# Side-chain changes in a minibinder against a Brevundimonas DUF86 protein

The target was a DUF86 domain-containing protein from Brevundimonas, possibly represented here by a single domain. Its site was largely helical, with hydrophobic side chains lying among acidic and basic ones. None of the binders was made or assayed, and all structures and outcomes were computed.

Target sequence: MEAQRTGRGHRGRPGPPRRRRRSRHDASGKLGLYEQRPGAAVIEPAFVNLLRDIRDYAAEAVETVGDRSAEDILSERMREHSVLRTTQIVGEASAQLLKLQPEGFPGVELREATRFRNILVHGYGKIRMDSVVAIVRDDLPRLIAAVDALLSETHP

Starting binder, 78 residues: MNIEEKLQKLIDENFDEVKKIFEEVLEEKGVDYPDPEGRMEAIDAILDYFKEQGVYLSAFEKFILRELLNKKFDEYFQ

Here is the predicted structure of the unmutated complex.
């Protein structure tokens, strides 16, 4: 019996390459979960690295925001830059995961984080820091927990 | 249905009221559509309307909805 739904974990680094994996790519270059071993889902190392990036940078954003208001964040340029940069990285990593696994992972808000990043970089009008702070405070802890759960499934 | 489709459907199914709120906020403030602050306040009022109707939205969803509302109103107002 392998991992259940919602927020499963991942495992670590692979050994040396032996052509066990087909490196031939279609136009999309899609590599997903392998159901090769009995009773366990195998998470590609690229997925593990991206999930760790999401967790680490989301955690940094949460720490930077803390109990601060949007006004407090805007008053300190370094803090403002950090919040915007870390949340963008979360969205970029989420987008990369969705390129590799378009179905995503149940309970992991990858599509939402991707859309957030796209709007943050390319969206209409000025970005309201109070909206970014709300995402960091209310939503990112849930994303971290979901990612942690997913990562834990590969290290029983 | 993906998250953007869900939120777009929410706007479209409620657009008569959404449009009414937008127009009322701008009128009360004495500004036209291009006014950035009036526009922002109108969108806030629309989010409050959805909250009052019992529509729960995460912070991600609110952020995305603001963008969709901005695009929708660009299409409807000169």

Throughout, residues numbered above 100 belong to the target and the rest to the binder. In the starting model, the binder's third helix laid Ala59, Phe60, Phe63 and Ile64 across a patch formed by Ala113, Phe116, Ile119, Ile127, Ala134 and Ile135. Around it, Glu4 in the first helix paired with Arg115, and Asp44 in the second with Arg128. Each variant was built on, and compared with, the best design so far, called the parent.

## M40A/D44R/S58A/F60K

M40A/D44R/S58A/F60K ranked far lower than the starting design. No reliable complex emerged, so explanations rest on the parent's contacts. Lys60 would bring a charge to where a phenyl ring had met Ala113, Phe116 and Ile135. At Arg128, Ala40 would shorten a packing partner and Arg44 turn attraction into repulsion. Ser58, in a loop, had only grazed the target.

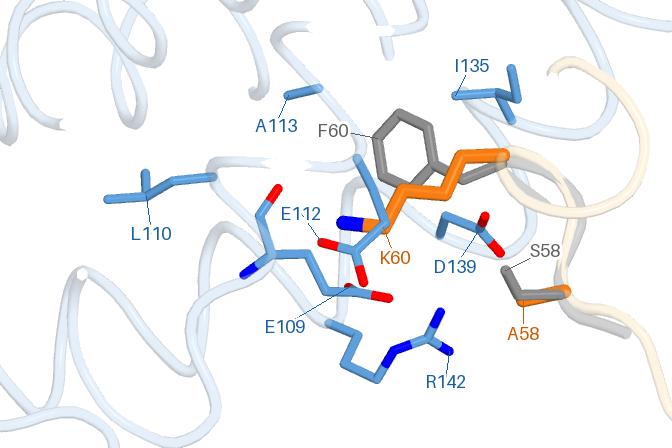
F60K and S58A overlaid on the parent's pose near Glu112, Ile135 and Asp139, with old side chains gray, new ones orange and target residues blue. Here and below, any dashes link polar atoms that lie close in one sampled model; a bond that most other predictions lack is treated as absent in the text.

## E4A/Y33H/F63W/I64V

E4A/Y33H/F63W/I64V brought a large predicted loss, and its placement was uncertain. Phe63 had nestled among Phe116, Ile119, Ile127 and Ile135, where tryptophan may be too bulky. Ala4 could not keep the salt bridge to Arg115, and Val64 offered less surface to Ile119. Tyr33 had lain outside the interface.

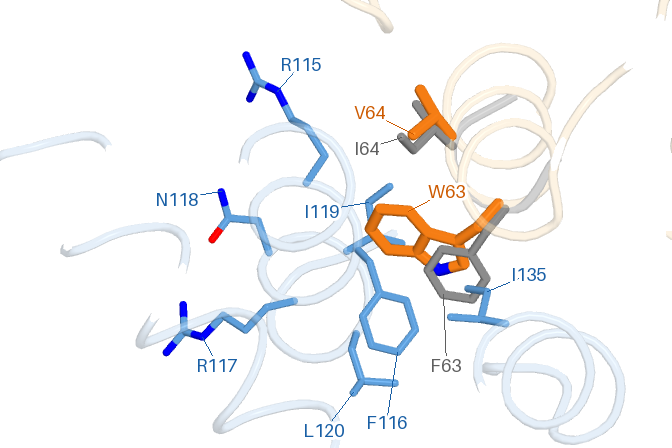
F63W and I64V overlaid on the parent's pose near Arg115, Phe116 and Ile119.

## N2A/A59L/F63V

With N2A/A59L/F63V, predicted affinity fell sharply. The model could not settle on a binding mode. Valine would probably underfill the space occupied by Phe63, while leucine might crowd Ala134 and Ile135, against which Ala59 had rested. Asn2 had no lasting contact to lose.

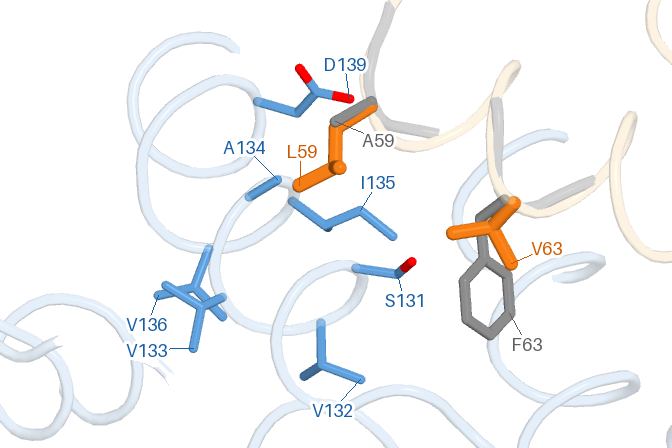
F63V and A59L overlaid on the parent's pose near Ser131, Ala134 and Ile135.

## D44S/A59V/F63Y

D44S/A59V/F63Y was predicted to bind much more weakly, again without a dependable pose. Tyr63 kept the ring but would carry a hydroxyl into mostly nonpolar surroundings. Ser44 removed the charge facing Arg128, and Val59 added a branched side chain poorly suited to a helix. Any of these could have contributed.

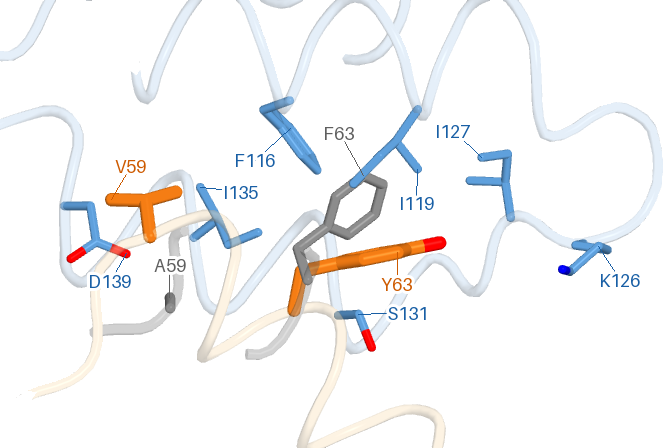
F63Y and A59V with the target's Phe116, Ile127, Ser131 and Ile135.

## F60I/I64M/E67Y

F60I/I64M/E67Y ranked far below the parent, and no trustworthy arrangement was found. Isoleucine lacks the flat face with which Phe60 had covered the target from Glu109 to Asp139. Met64 put a more flexible chain beside Ile119, and Tyr67 replaced a glutamate that had hydrogen-bonded to the backbone of Tyr124.

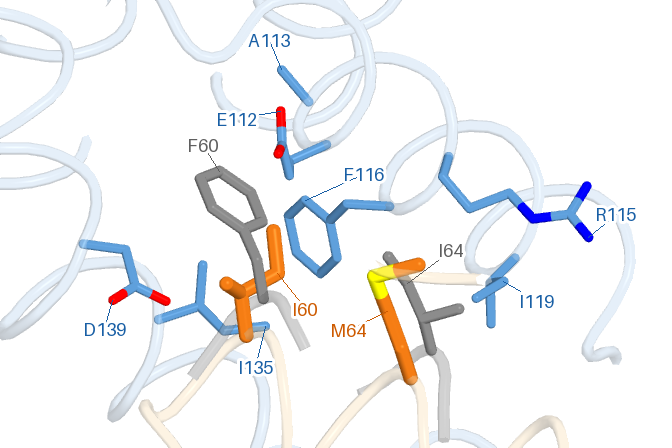
F60I and I64M with the target's Ala113, Phe116, Ile119 and Ile135.

## E4A/F60L/I64V

For E4A/F60L/I64V, the predicted loss was large. Its pose was unresolved too. Positions 60 and 64 stayed hydrophobic but shrank, and the acid facing Arg115 disappeared. The patch may require a close fit as well as nonpolar chemistry, although the lost salt bridge was a competing explanation.

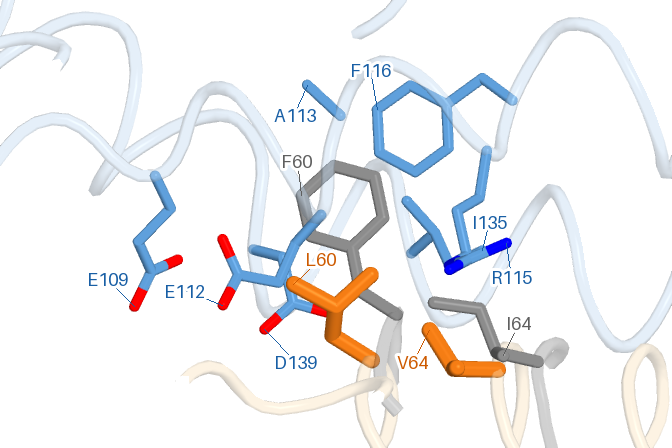
F60L and I64V with the target's Glu112, Arg115, Phe116 and Ile135.

## E4D/E67F/K72R/E75D

E4D/E67F/K72R/E75D was predicted to bind more tightly and became the parent. The shorter Asp4 kept the salt bridge to Arg115 and also lay against that side chain, as Ile3 now did. Phe67 gave up the backbone hydrogen bond but set a ring against Ile119 and Tyr124, plausibly extending the hydrophobic interface. Positions 72 and 75 made no persistent contact, and no change was tested alone. Elsewhere, Asn70 left Tyr124, and Glu61 now sat near the like-charged Glu112.

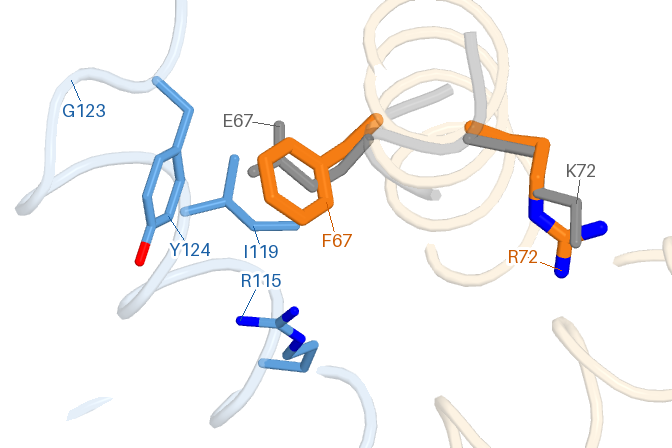
E67F and K72R with the target's Arg115, Ile119 and Tyr124.

## D4I/M40R/F67L

D4I/M40R/F67L ranked far lower than its new parent. The binder could not be placed with confidence. Ile4 had no charge to offer Arg115, Arg40 would bring a positive charge beside Arg128, and Leu67 removed the ring from Ile119 and Tyr124.

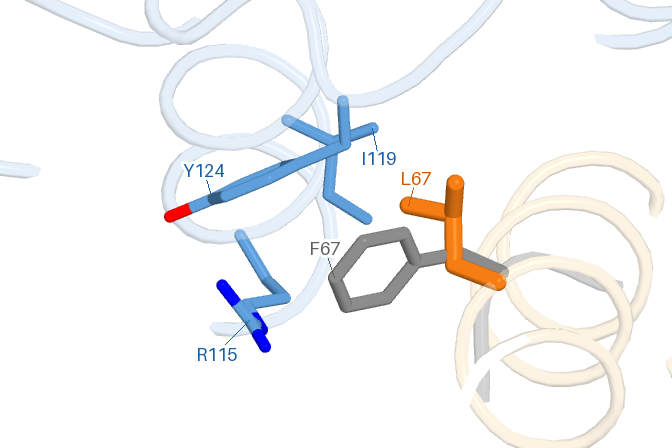
F67L overlaid on the parent's pose near Arg115, Ile119 and Tyr124.

## Y56R/F60Q/F63I/F67L

Predicted affinity dropped steeply with Y56R/F60Q/F63I/F67L, and no convincing complex formed. The third helix lost its interfacial phenylalanines together, one to a polar amide, which probably left the hydrophobic patch poorly covered. Arg56 also replaced a loop residue that had brushed the positively charged Arg142.

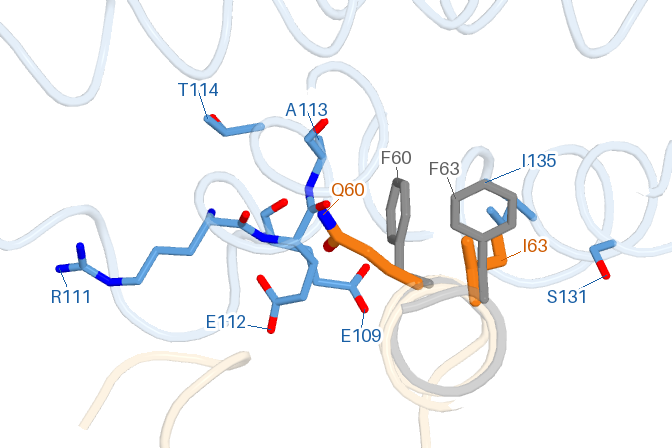
F63I and F60Q overlaid on the parent's pose near Glu112, Ala113, Ser131 and Ile135.

## F15W/P34K/E61R

F15W/P34K/E61R gave a predicted gain and was carried forward. Where Glu61 had faced a like charge, Arg61 formed salt bridges with Glu109 and Glu112 and leaned against the latter. Nearby, Ser58 gained a hydrogen bond to Glu109, Phe60 traded Glu109 for Leu140, and Ile3 reached Arg111. Positions 15 and 34 stayed off the target, making the charge reversal the likeliest cause, though it was not isolated.

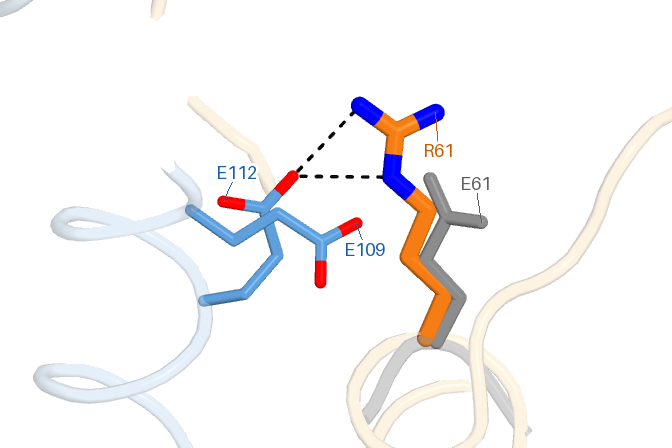
E61R with the target's Glu109 and Glu112.

## D4W/D44Y/R61Y/R66E

D4W/D44Y/R61Y/R66E was predicted to bind far more weakly. Trp4 and Tyr61 still touched Arg115 and Glu112, respectively, but without salt bridges, and Tyr44 only skimmed Arg128. Glu66 turned a repulsion with Arg128 into a salt bridge and kept the hydrogen bond to Ser131. Any benefit from that pairing was apparently outweighed by exchanging the other charges for aromatic rings.

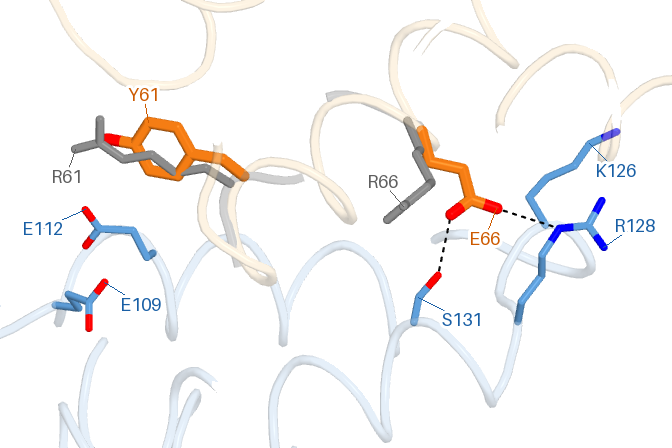
R66E and R61Y with the target's Glu109, Glu112, Arg128 and Ser131.

## D4N/M40R/I64L/F67M

A large predicted loss followed D4N/M40R/I64L/F67M. The binder shifted on the target. Asn4, similar in size to aspartate but neutral, all but left Arg115. Leu64 no longer reached Ile119, although Met67 did. Arg40 found a salt bridge with Asp130 at the price of lying close to Arg128.

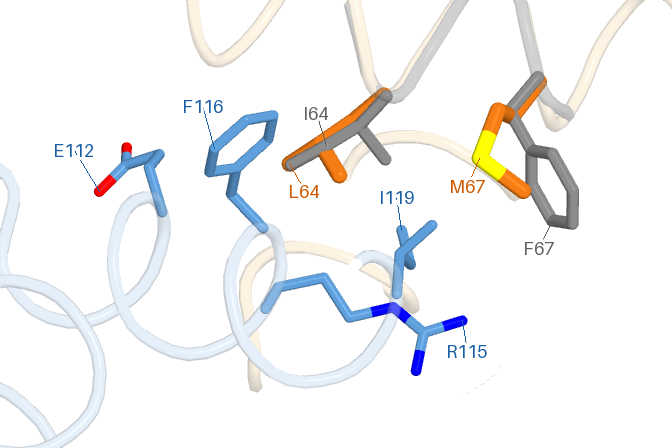
I64L and F67M near Arg115, Phe116 and Ile119, with the parent overlaid on the new pose.

## I3L/A59N/F60H

I3L/A59N/F60H ranked much lower. Yet hydrogen bonds were added, from Asn59 to Asp138, Asp139 and the backbone of Ala134, and from His60 to Asp139. Meanwhile His60 lost Leu140, Leu3 lost Arg115, and Arg61 parted from Glu109. The smaller, more polar histidine may have been a poor match for Phe116 and Ile135.

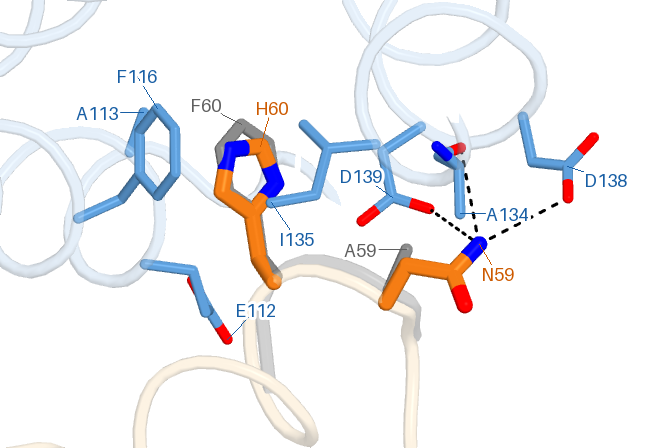
F60H and A59N with the target's Phe116, Ala134, Asp138 and Asp139.

## M40Y/F60I/F67L/L68V

With M40Y/F60I/F67L/L68V, predicted affinity fell a long way. Ile60 kept the backbone hydrogen bond to Asp139 but no longer reached Ala113, Phe116 or Leu140, supporting the inference that this position needs a broad ring. The Arg61 bridge to Glu109 also disappeared. Tyr40 and Leu67 retained their predecessors' partners, and Val68 gave up only a marginal contact with Arg115.

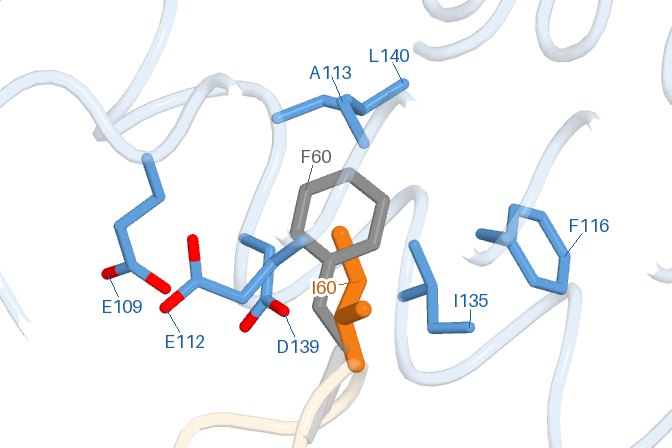
F60I with the target's Ala113, Phe116, Ile135 and Leu140.

## I3R/M40Q/D44Y

I3R/M40Q/D44Y produced a large predicted loss. Ile3 had rested against Arg111, Glu112 and Arg115, whereas Arg3 held none of them, perhaps repelled by the arginines. Gln40 gained a hydrogen bond to Arg128, but Tyr44 forfeited the salt bridge there. The third helix was unchanged, suggesting that the flanking contacts also mattered.

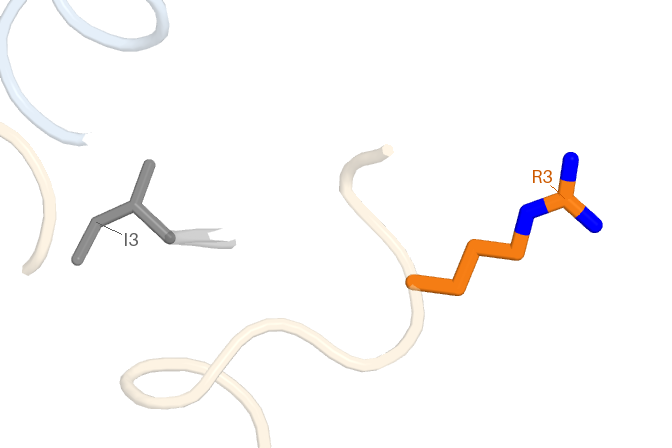
I3R with the parent overlaid on the new pose and no target residue near enough to draw.

## E37D/A59N/Q78N

E37D/A59N/Q78N ranked about level with the parent, which was retained. Asn59 again hydrogen-bonded to Ala134, Asp138 and Asp139, while positions 37 and 78 lay outside the interface. The new bonds may merely have repaid the cost of stripping water from polar groups. This apparent tolerance pointed to I3L, F60H or both as the source of the loss in I3L/A59N/F60H.

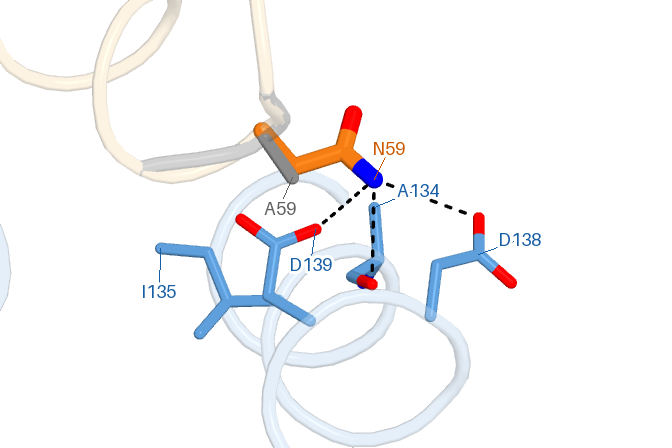
A59N with the target's Ala134, Ile135, Asp138 and Asp139.

## M40V/R61Q/F67E

M40V/R61Q/F67E was predicted to bind more weakly. Gln61 offered a hydrogen bond to Glu112 in place of the salt bridges, and the contacts of Ser58 with Glu109 and Phe60 with Leu140 vanished. Glu67 still touched Ile119, but with a charged side chain less suited to it. Val40 remained against Arg128.

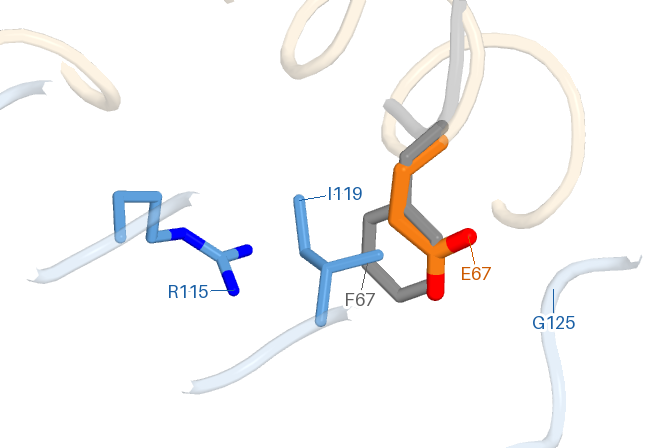
F67E with the target's Arg115, Ile119 and Gly125.

## I3V/W15F/R61Q/F67E

I3V/W15F/R61Q/F67E ranked below the parent. The smaller Val3 kept Arg111 and Glu112 but lost Arg115, and Gln61 scarcely reached Glu112. Glu67 recovered its original hydrogen bond to the Tyr124 backbone, evidently without making up the difference. Position 15 remained clear of the target.

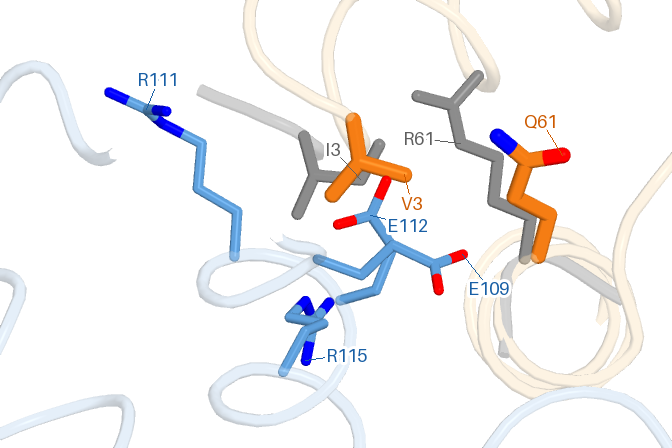
I3V and R61Q with the target's Glu109, Arg111, Glu112 and Arg115.

## I3V/R61Q/F67E

I3V/R61Q/F67E also lowered predicted affinity. Val3 and Gln61 behaved as before, and Glu67 met Ile119, Gly123 and Tyr124. Keeping Trp15 did not prevent the loss, so that residue seemed to matter little here. R61Q and F67E, shared with both preceding variants, were the probable causes, but their effects could not be separated.

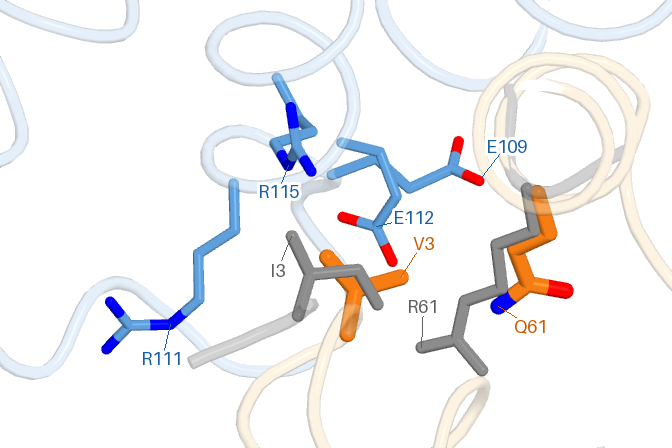
I3V and R61Q beside the target's Glu109, Arg111, Glu112 and Arg115.

## The best design

The best design combined E4D/E67F/K72R/E75D with F15W/P34K/E61R. It ranked far higher than the starting binder, and its interface was modelled with confidence.

Final sequence: MNIDEKLQKLIDENWDEVKKIFEEVLEEKGVDYKDPEGRMEAIDAILDYFKEQGVYLSAFRKFILRFLLNKRFDDYFQ

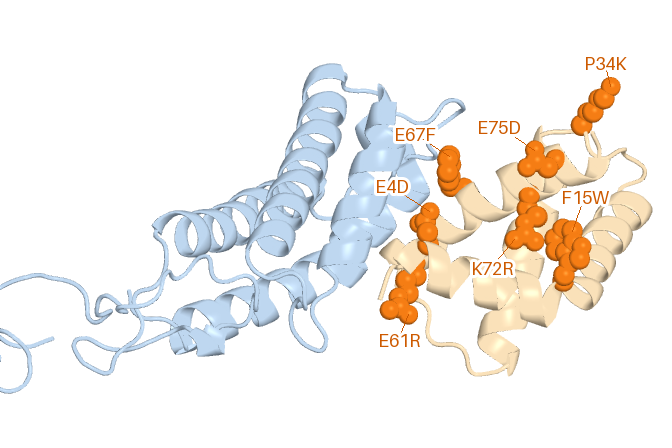
The whole final complex, with the target pale blue, the binder pale orange and side chains that differ from the start as orange spheres.

## What the predictions favored

The predictions favored a closely fitted hydrophobic centre on the binder's third helix: Phe60 against Ala113, Phe116, Ile135 and Leu140; Phe63 against Phe116, Ile119, Ile127 and Ile135; and Ile64 and Phe67 against Ile119. Every variant that replaced Phe60, Phe63 or Ile64 ranked far lower, although always with other changes present. Position 59, whose backbone hydrogen-bonded to Asp139, accepted alanine or asparagine.

Around that centre, the models preferred complementary charges: an acid at position 4 for Arg115, aspartate at 44 for Arg128, and arginine at 61 for Glu109 and Glu112. Ile3 and Met40 supplied nonpolar packing against the target's arginines, and Ser58 a hydrogen bond to Glu109.

The predictions argued against resizing the central side chains or making them polar, neutralizing the salt bridges, and introducing arginine at positions 3, 40 or 44, close to the target's own arginines. Added hydrogen bonds did not appear to compensate for lost packing or charge pairing.